# Mutating a nanobody against a Bacteroides endonuclease/exonuclease/phosphatase family protein

Target sequence: MESNIEDYVFCATHQSLTPEDQFLAVPLIEKALQNVDKPIFMAGDMNSAPASAPQLELAKHFATLNDTTSYTFPADRPNRCIDYIYGYSKNGYRFDVQYRKVIEDTISSDHRPVQVIVQVKGK

Starting nanobody: QVQLVESGGGSVQAGGSLRLSCAASGYTDSIKVTAWFRQAPGKGDERVAVIEIDDGSTNYADSVKGRFTISQDNAKNTVYLQMNSLKPEDTALYYCASVSLDPNGLISLNWGQGTQVTVSS

A model of the two together, with the target as the first chain:
């Protein structure tokens, strides 16, 4: 049964991938989403750094909504950002981020949670 | 929760043909795209062929156009790569990958482990 989110699609991914696999995957993810006629969010542990090749490739298609200078991993002493929230930028929707935070939670996971508040603007 | 298993690899002389299979199990109704990739010794990975499951549209790398055909049998949850007029430079580990989007919006990327194709002159 399903979650019918009439106004948008929210996608989650958590995969342990090599940087090469992430780079190869971006065009396939875009193809899988190409017929979705709603605002699209994607979130997950990408296990790649903001300036890395897979993130630079993703940025051609998705707007990064979280603050990538705020580190997410390891939860107790974070020293890198590998968790991301995106909005899909090529189906006519734009995302105005009003709030970004990495939550200081060292207990629930070995990654810190990422929070954004977003106003979606259609075109 | 989609697993992919490749089969059909092997050794063949130049000019020959092989058909590879990528069999999917698990939540196969969520699969939107399946692609074949290959990795030749000492080279980076190449996306060889892509099929969009819902409408059947296909795309091919220039290096294989006219020789390779990707197709699907949805009753068997299997995607095929028919490889004709094989050349020694087609020698590679061939593997499939799929992108799934389930009704709750979860995107999953699934990789097979690959099947070896060796083309001898």
């Amino acid at each position: 049964m399903e979650s019918n989110i009439e106004d948008y699609v929210f996608c989650a991914t958590h995969q342990s991938l090599t940087p090469e696999d992430q780079f190869l995957a971006v065009p396939l993810i875009e193809k899988a989403l190409q017929n979705v006629d709603k605002p699209i969010f994607m979130a997950g542990d990408m296990n790649s750094a903001p300036a890395s090749a897979p993130q630079l490739e993703l940025a051609k298609h998705f707007a990064t909504l979280n603050d990538t200078t705020s580190y997410t991993f390891p939860a107790d002493r974070p020293n890198r950002c590998i968790d991301y929230i995106y909005g899909y930028s090529k189906n006519g929707y734009r995302f105005d981020v009003q709030y970004r935070k990495v939550i200081e939670d060292t207990i629930s996971s070995d990654h810190r949670p990422v929070q954004v508040i977003v106003q979606v603007k259609g075109k | 929760q989609v697993q992919l298993v490749e089969s059909g690899g092997g050794s063949v002389q130049a000019g020959g043909s092989l058909r590879l299979s990528c069999a999917a199990s698990g939540y196969t109704d969520s699969i939107k795209v399946t692609a074949w990739f290959r990795q030749a010794p000492g080279k980076g990975d190449e996306r060889v062929a892509v099929i969009e499951i819902d409408d059947g549209s296909t795309n091919y790398a220039d290096s294989v156009k006219g020789r390779f055909t990707i197709s699907q049998d949805n009753a068997k949850n299997t995607v095929y790569l028919q490889m004709n007029s094989l050349k020694p430079e087609d020698t590679a580990l061939y593997y499939c990958a799929s992108v799934s989007l389930d009704p709750n919006g979860l995107i999953s990327l699934n990789w097979g482990q690959g099947t070896q194709v060796t083309v001898s002159s």

The site centered on a target helix presenting hydrophobic L24, L28, I29, A32 and L33 alongside polar K31 and Q34. All three nanobody CDRs and part of the framework met this region, with CDR3 also reaching target C11, A12 and L17.

All structures and binding effects here are model predictions, and experiments could disagree. Numbering is sequential along each chain, with no antibody scheme. Mutations are always in the nanobody, and "the parent" is the best design up to that point.

## Variant 1: position 33

The first mutation was V to Y at position 33, in CDR1, where valine rested against target K31 and A32. Predicted binding was reduced, and no reliable pose emerged. The ring was probably too large for a spot so close to the helix.

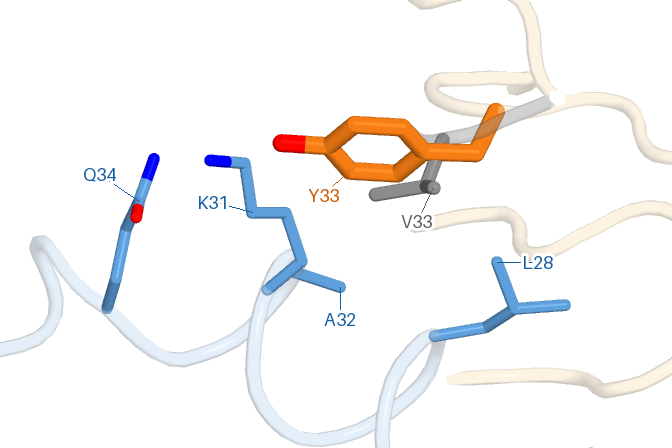
V to Y at position 33 near target L28, K31, A32 and Q34, with the old side chain gray, the new one orange and target residues blue. The close-ups each come from a single predicted structure, whose polar contacts are dashed; the text counts only contacts that most of the models share.

## Variant 2: positions 35, 52 and 104

This variant combined A to R at position 35, E to S at position 52 and N to E at position 104. A35 touched target L28, E52 made a salt bridge to target K31 and a hydrogen bond to Q34, and N104 grazed target F10.

Computed binding went down, with the pose left uncertain. Crowding a charged arginine against leucine and giving up the salt bridge are both plausible costs, but they cannot be separated here.

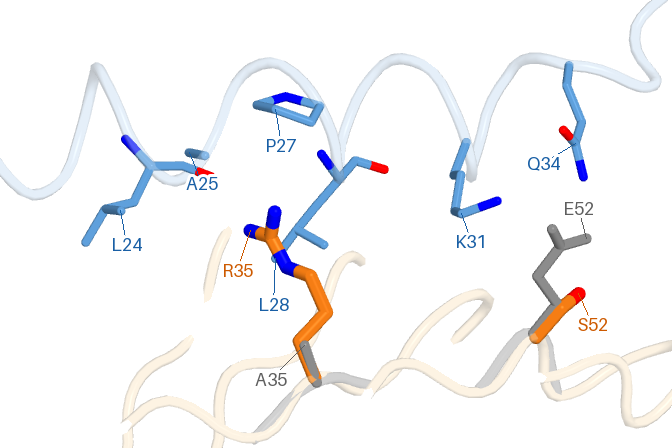
A to R at position 35 and E to S at position 52, overlaid on the parent's pose near target L28, K31 and Q34.

## Variant 3: position 107

In CDR3, I107 contacted target C11 and L33. Mutating I to L at position 107 was predicted to boost binding, and this became the parent.

Leucine nestled among target I29, L33, M42 and F62, and its backbone hydrogen-bonded to that of F41. Nanobody L101 also gained contacts with target K38 and I40, and D102 a backbone hydrogen bond to K38. Leucine branches farther from the backbone than isoleucine, which probably suited this hydrophobic pocket better.

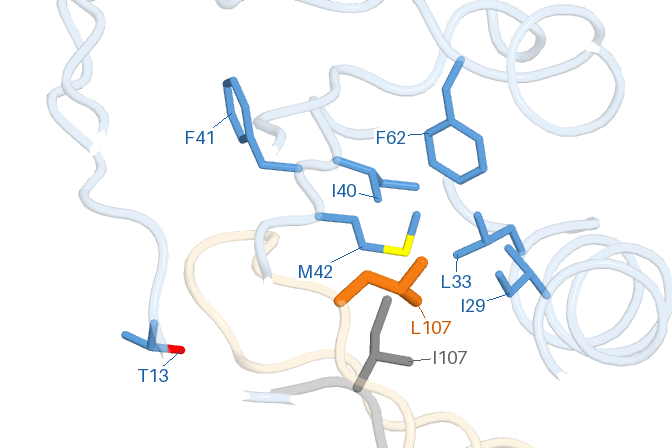
I to L at position 107, with target I29, L33, F41, M42 and F62.

## Variant 4: position 33

Next came V to M at position 33, where valine now touched target L28, K31 and A32. The mutation was predicted to be deleterious.

Methionine kept all three partners, but nanobody K32 lost target A32, E52 lost its bond to Q34, and V99 lost I29. The longer side chain may have nudged its neighbors off the helix.

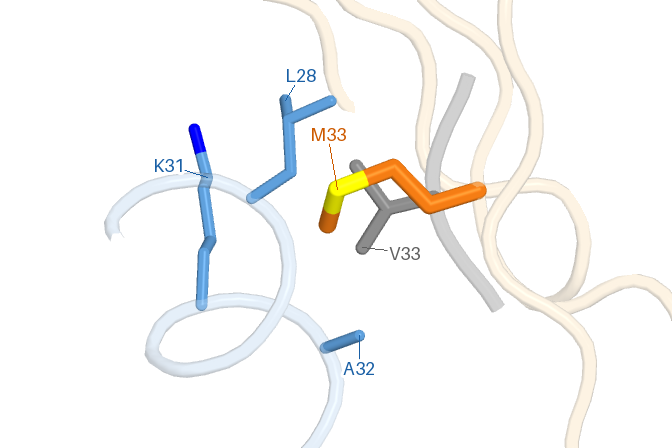
V to M at position 33, with target L28, K31 and A32.

## Variant 5: position 107

L to E at position 107 replaced the leucine seated among target I29, L33, M42 and F62. Computed binding went down sharply, and the nanobody could not be placed reliably. Burying a carboxylate among nonpolar side chains was the likely cost.

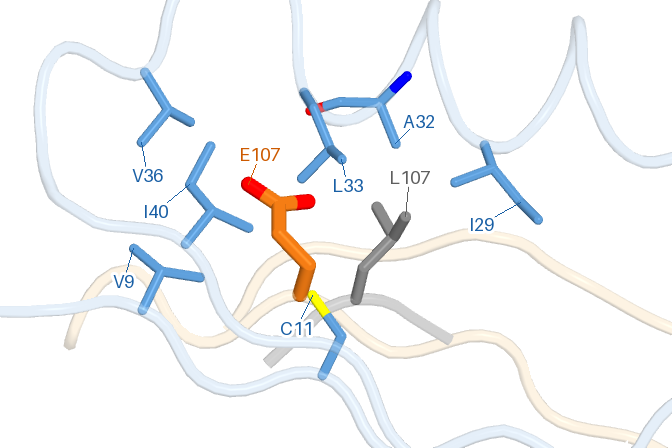
L to E at position 107, with target I29, A32, L33 and I40.

## Variant 6: position 50

V50 in CDR2 lay against target L28 and K31. With V to K at position 50, predicted binding was greatly reduced and no dependable pose remained. Lysine presumably matched neither neighbor, being too polar for L28 and sharing the charge of K31.

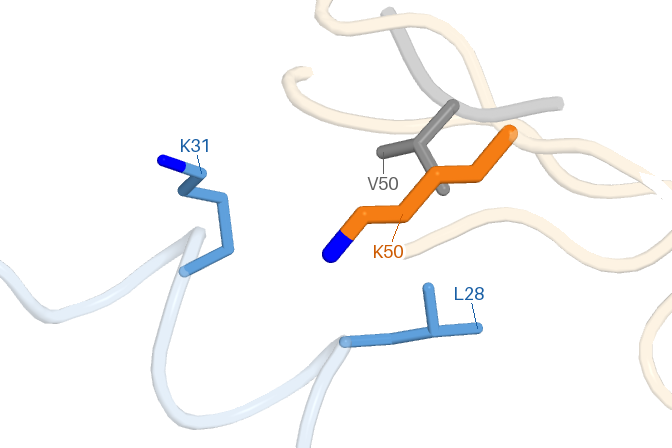
V to K at position 50, with target L28 and K31.

## Variant 7: position 101

The mutation was L to Y at position 101, a CDR3 residue contacting target V36, K38 and I40. It was predicted to diminish binding severely, and the pose became uncertain. This patch may lack room for a rigid aromatic ring.

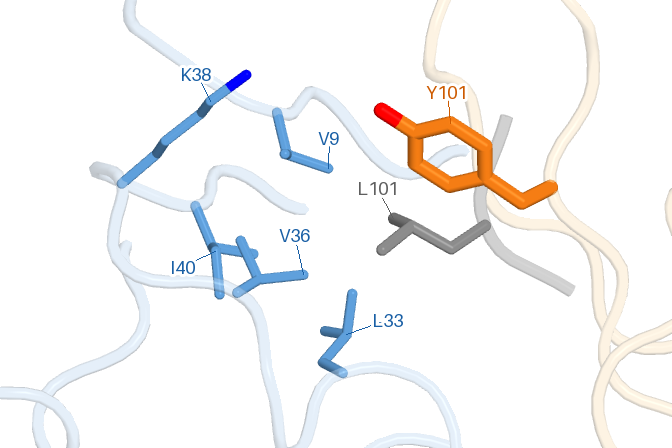
L to Y at position 101, with target V36, K38 and I40.

## Variant 8: position 106

L to P at position 106 replaced a leucine leaning on target F10 and F41. Predicted binding was reduced.

Proline made no lasting contact and the pose moved, with nanobody L101 losing target K38 and I40, and D45 losing L24. Besides removing leucine's packing, proline may have distorted a backbone that hydrogen-bonded to target F41 from both neighboring positions.

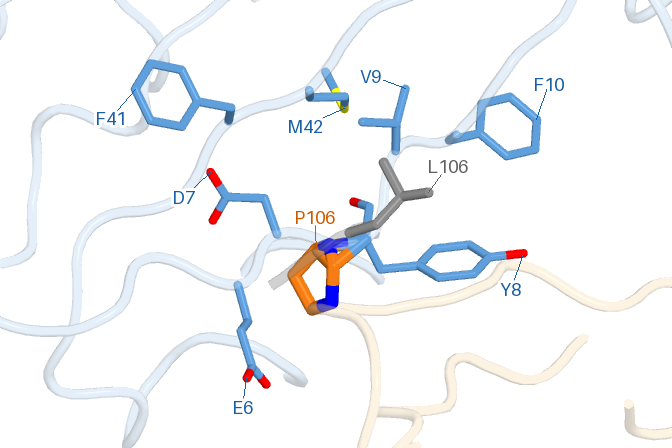
L to P at position 106, with target Y8, F10, F41 and M42.

## Variant 9: position 105

G105 met the target through a backbone hydrogen bond with F41. After G to N at position 105, computed binding went up, so the mutation was carried forward.

In a shifted pose, asparagine hydrogen-bonded to target D7 and K38, touched V9 and paired its backbone with F10. In the framework, D45 traded target L24 for T18 and D21, and R47 bonded to the L24 backbone, while CDR3's L101 lost V36 and K38. The amide probably helped by offering hydrogen bonds that glycine could not, though the wider rearrangement may also have contributed.

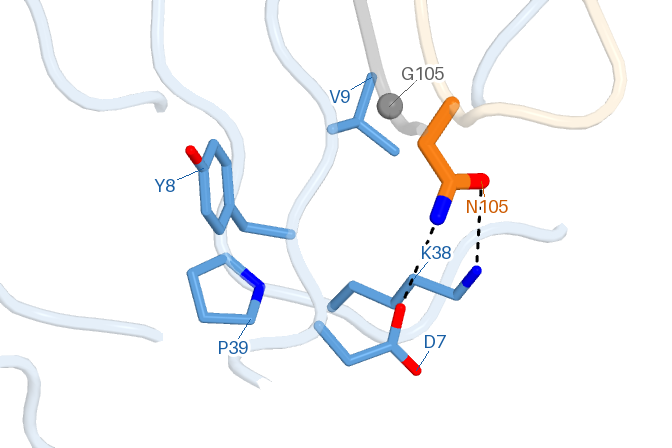
G to N at position 105, with target D7, V9 and K38.

## Variant 10: position 35

A to V at position 35 enlarged the CDR1 alanine facing target L28. This was predicted to be strongly deleterious, and it yielded no trustworthy pose. Since valine is nonpolar, size was the likely problem, which would also fit the earlier arginine variant.

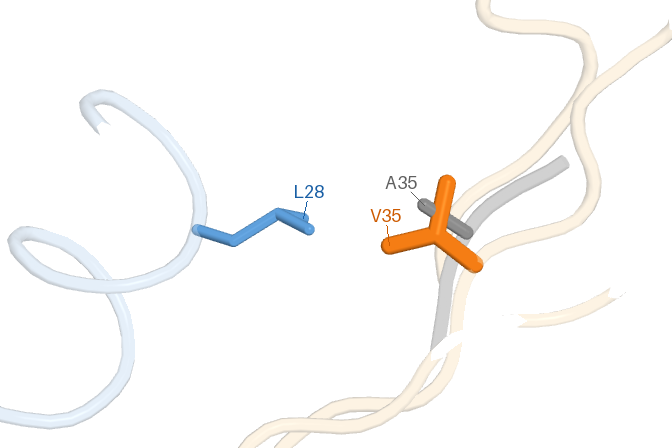
A to V at position 35, with target L28.

## Variant 11: positions 105, 106 and 108

Here the mutations were N to L at position 105, L to F at position 106 and S to Y at position 108. N105 held its hydrogen bonds to target D7 and K38, L106 touched target F10, and S108 brushed target A12. Together they were predicted to diminish binding.

L105 kept the V9 contact and F10 backbone bond but lost the bonds to D7 and K38. F106 added target A12, and Y108 reached H14. Elsewhere, nanobody V33 lost target L28, and D45 swapped T18 for L24. The added packing may not have repaid the lost hydrogen bonds, although no mutation was isolated.

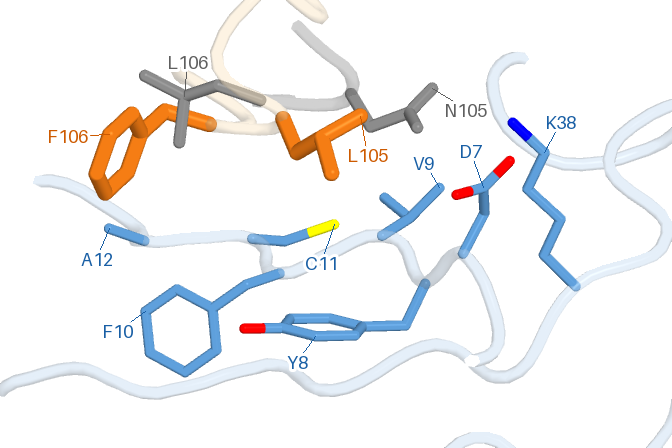
N to L at position 105 and L to F at position 106, with target D7, V9, F10, A12 and K38.

## Variant 12: positions 32, 101 and 104

This variant carried K to M at position 32, L to I at position 101 and N to R at position 104. K32 touched target A32, L101 only skimmed target V9, A32, L33 and V36, and N104 had no stable partner. Predicted binding was greatly improved, and all three passed into the new parent.

M32 kept target A32, I101 settled against L33 and I40, and R104 still had no stable partner. The pose shifted: N105 now lay against target K38 and bonded to the P39 backbone, and D45 exchanged T18 for L24, while V33 lost K31 and F37 lost L28. Better hydrophobic packing is a reasonable explanation, but the credit belongs to the set.

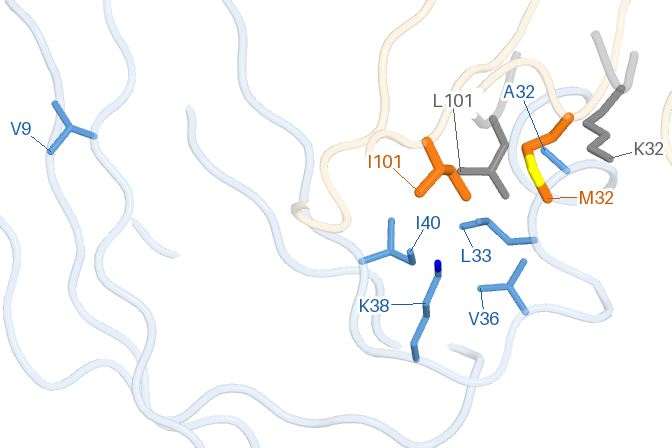
L to I at position 101 and K to M at position 32, with target A32, L33, V36 and I40.

## Variant 13: positions 105, 106 and 109

CDR3 received N to F at position 105, L to G at position 106 and L to F at position 109. N105 bonded to the target's P39 and F41 backbone, L106 lay against target Y8, H14, F41 and M42, and L109 against L17, A25 and I29.

Computed binding went down steeply, with no settled pose. Losing the amide, stripping away a well-packed leucine or crowding position 109 could each have contributed.

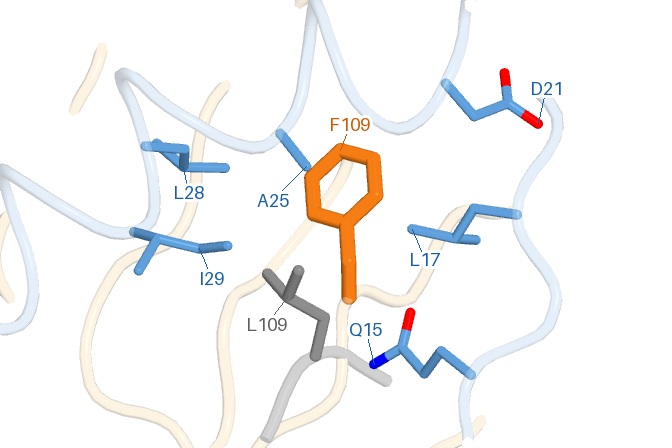
L to F at position 109, with target L17, A25 and I29.

## Variant 14: positions 33, 108 and 109

V to I at position 33 was combined with S to P at position 108 and L to F at position 109. V33 touched target L28 and A32, S108 grazed target Q15, and L109 added a backbone bond to Q15 to its hydrophobic contacts.

The combination was predicted to be highly deleterious, and its placement was unreliable. Proline may have strained the loop, or either larger side chain may have fitted poorly.

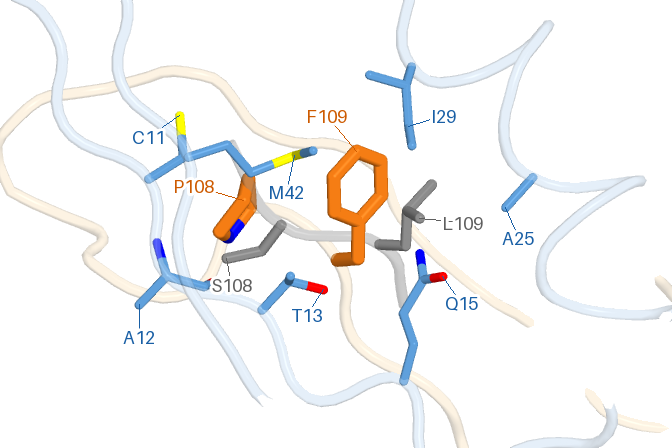
L to F at position 109 and S to P at position 108, with target Q15, A25, I29 and M42.

## Variant 15: positions 52, 105 and 107

The mutations were E to R at position 52, N to L at position 105 and L to Y at position 107. E52 hydrogen-bonded to target Q34, N105 to the P39 and F41 backbone, and L107 sat among target I29, L33, I40 and M42.

Predicted binding was much reduced, and no convincing pose was found. Possible causes include a positive charge near target K31, the missing amide and an overfilled pocket.

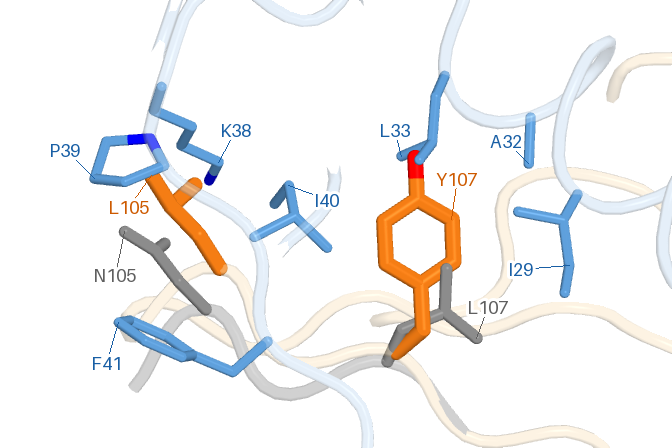
L to Y at position 107 and N to L at position 105, overlaid on the parent's pose near target I29, L33, K38, I40 and F41.

## Variant 16: position 33

V to I at position 33 was tried alone, replacing the valine against target L28 and A32. It was predicted to diminish binding markedly.

Isoleucine kept L28 but touched K31 instead of A32. Nanobody I101 lost target L33 and L107 lost its backbone bond to Q15, although L106 gained F10. One extra carbon apparently disturbed the fit as far away as CDR3, and this mutation alone might explain variant 14.

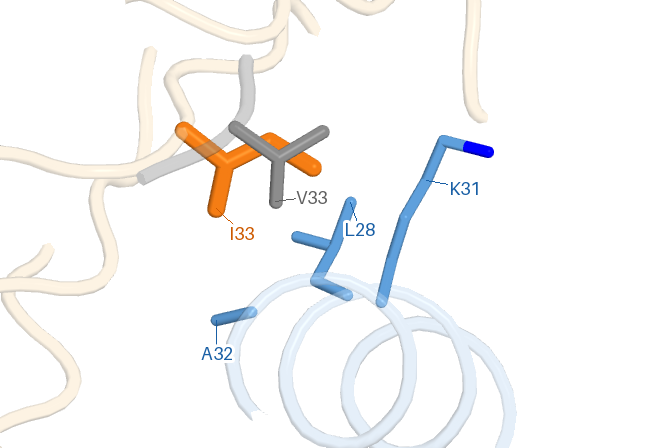
V to I at position 33, with target L28, K31 and A32.

## What this target wants from a binder

The best design was variant 12, carrying M32, I101, R104, N105 and L107. It had a confidently modelled interface and greatly improved predicted binding over the start.

Final nanobody: QVQLVESGGGSVQAGGSLRLSCAASGYTDSIMVTAWFRQAPGKGDERVAVIEIDDGSTNYADSVKGRFTISQDNAKNTVYLQMNSLKPEDTALYYCASVSIDPRNLLSLNWGQGTQVTVSS

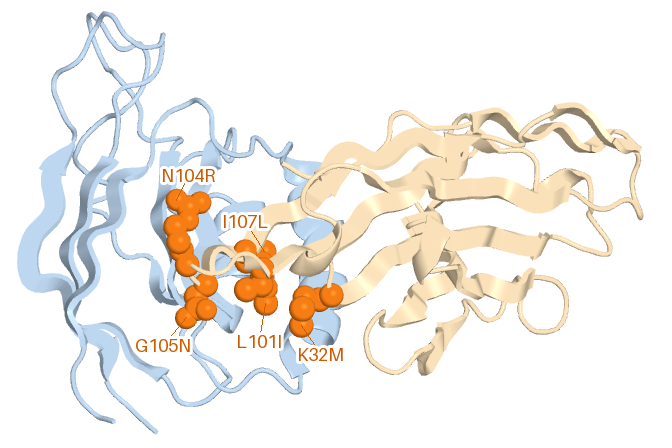
The final complex, with the target pale blue, the nanobody pale orange and side chains that differ from the start as orange spheres.

The predictions favor compact nonpolar residues against the target helix around L28 and A32: valine at nanobody positions 33 and 50, and alanine at 35. V99 completed that surface, E52 hydrogen-bonded to target Q34, and framework F37 and W111 covered target L24 and L17.

In CDR3, they favor leucine at 107 for the pocket formed by target I29, L33, I40 and M42, flanked by leucines at 106 and 109 and an aliphatic residue at 101. Asparagine was favored at 105, where its amide could hydrogen-bond, and the backbone at 105 and 107 paired with target F41. M32, I101 and R104 were supported only as a group.

The predictions argue against larger residues at 33 or 35, lysine at 50, tyrosine at 101, proline at 106 and a negative charge at 107.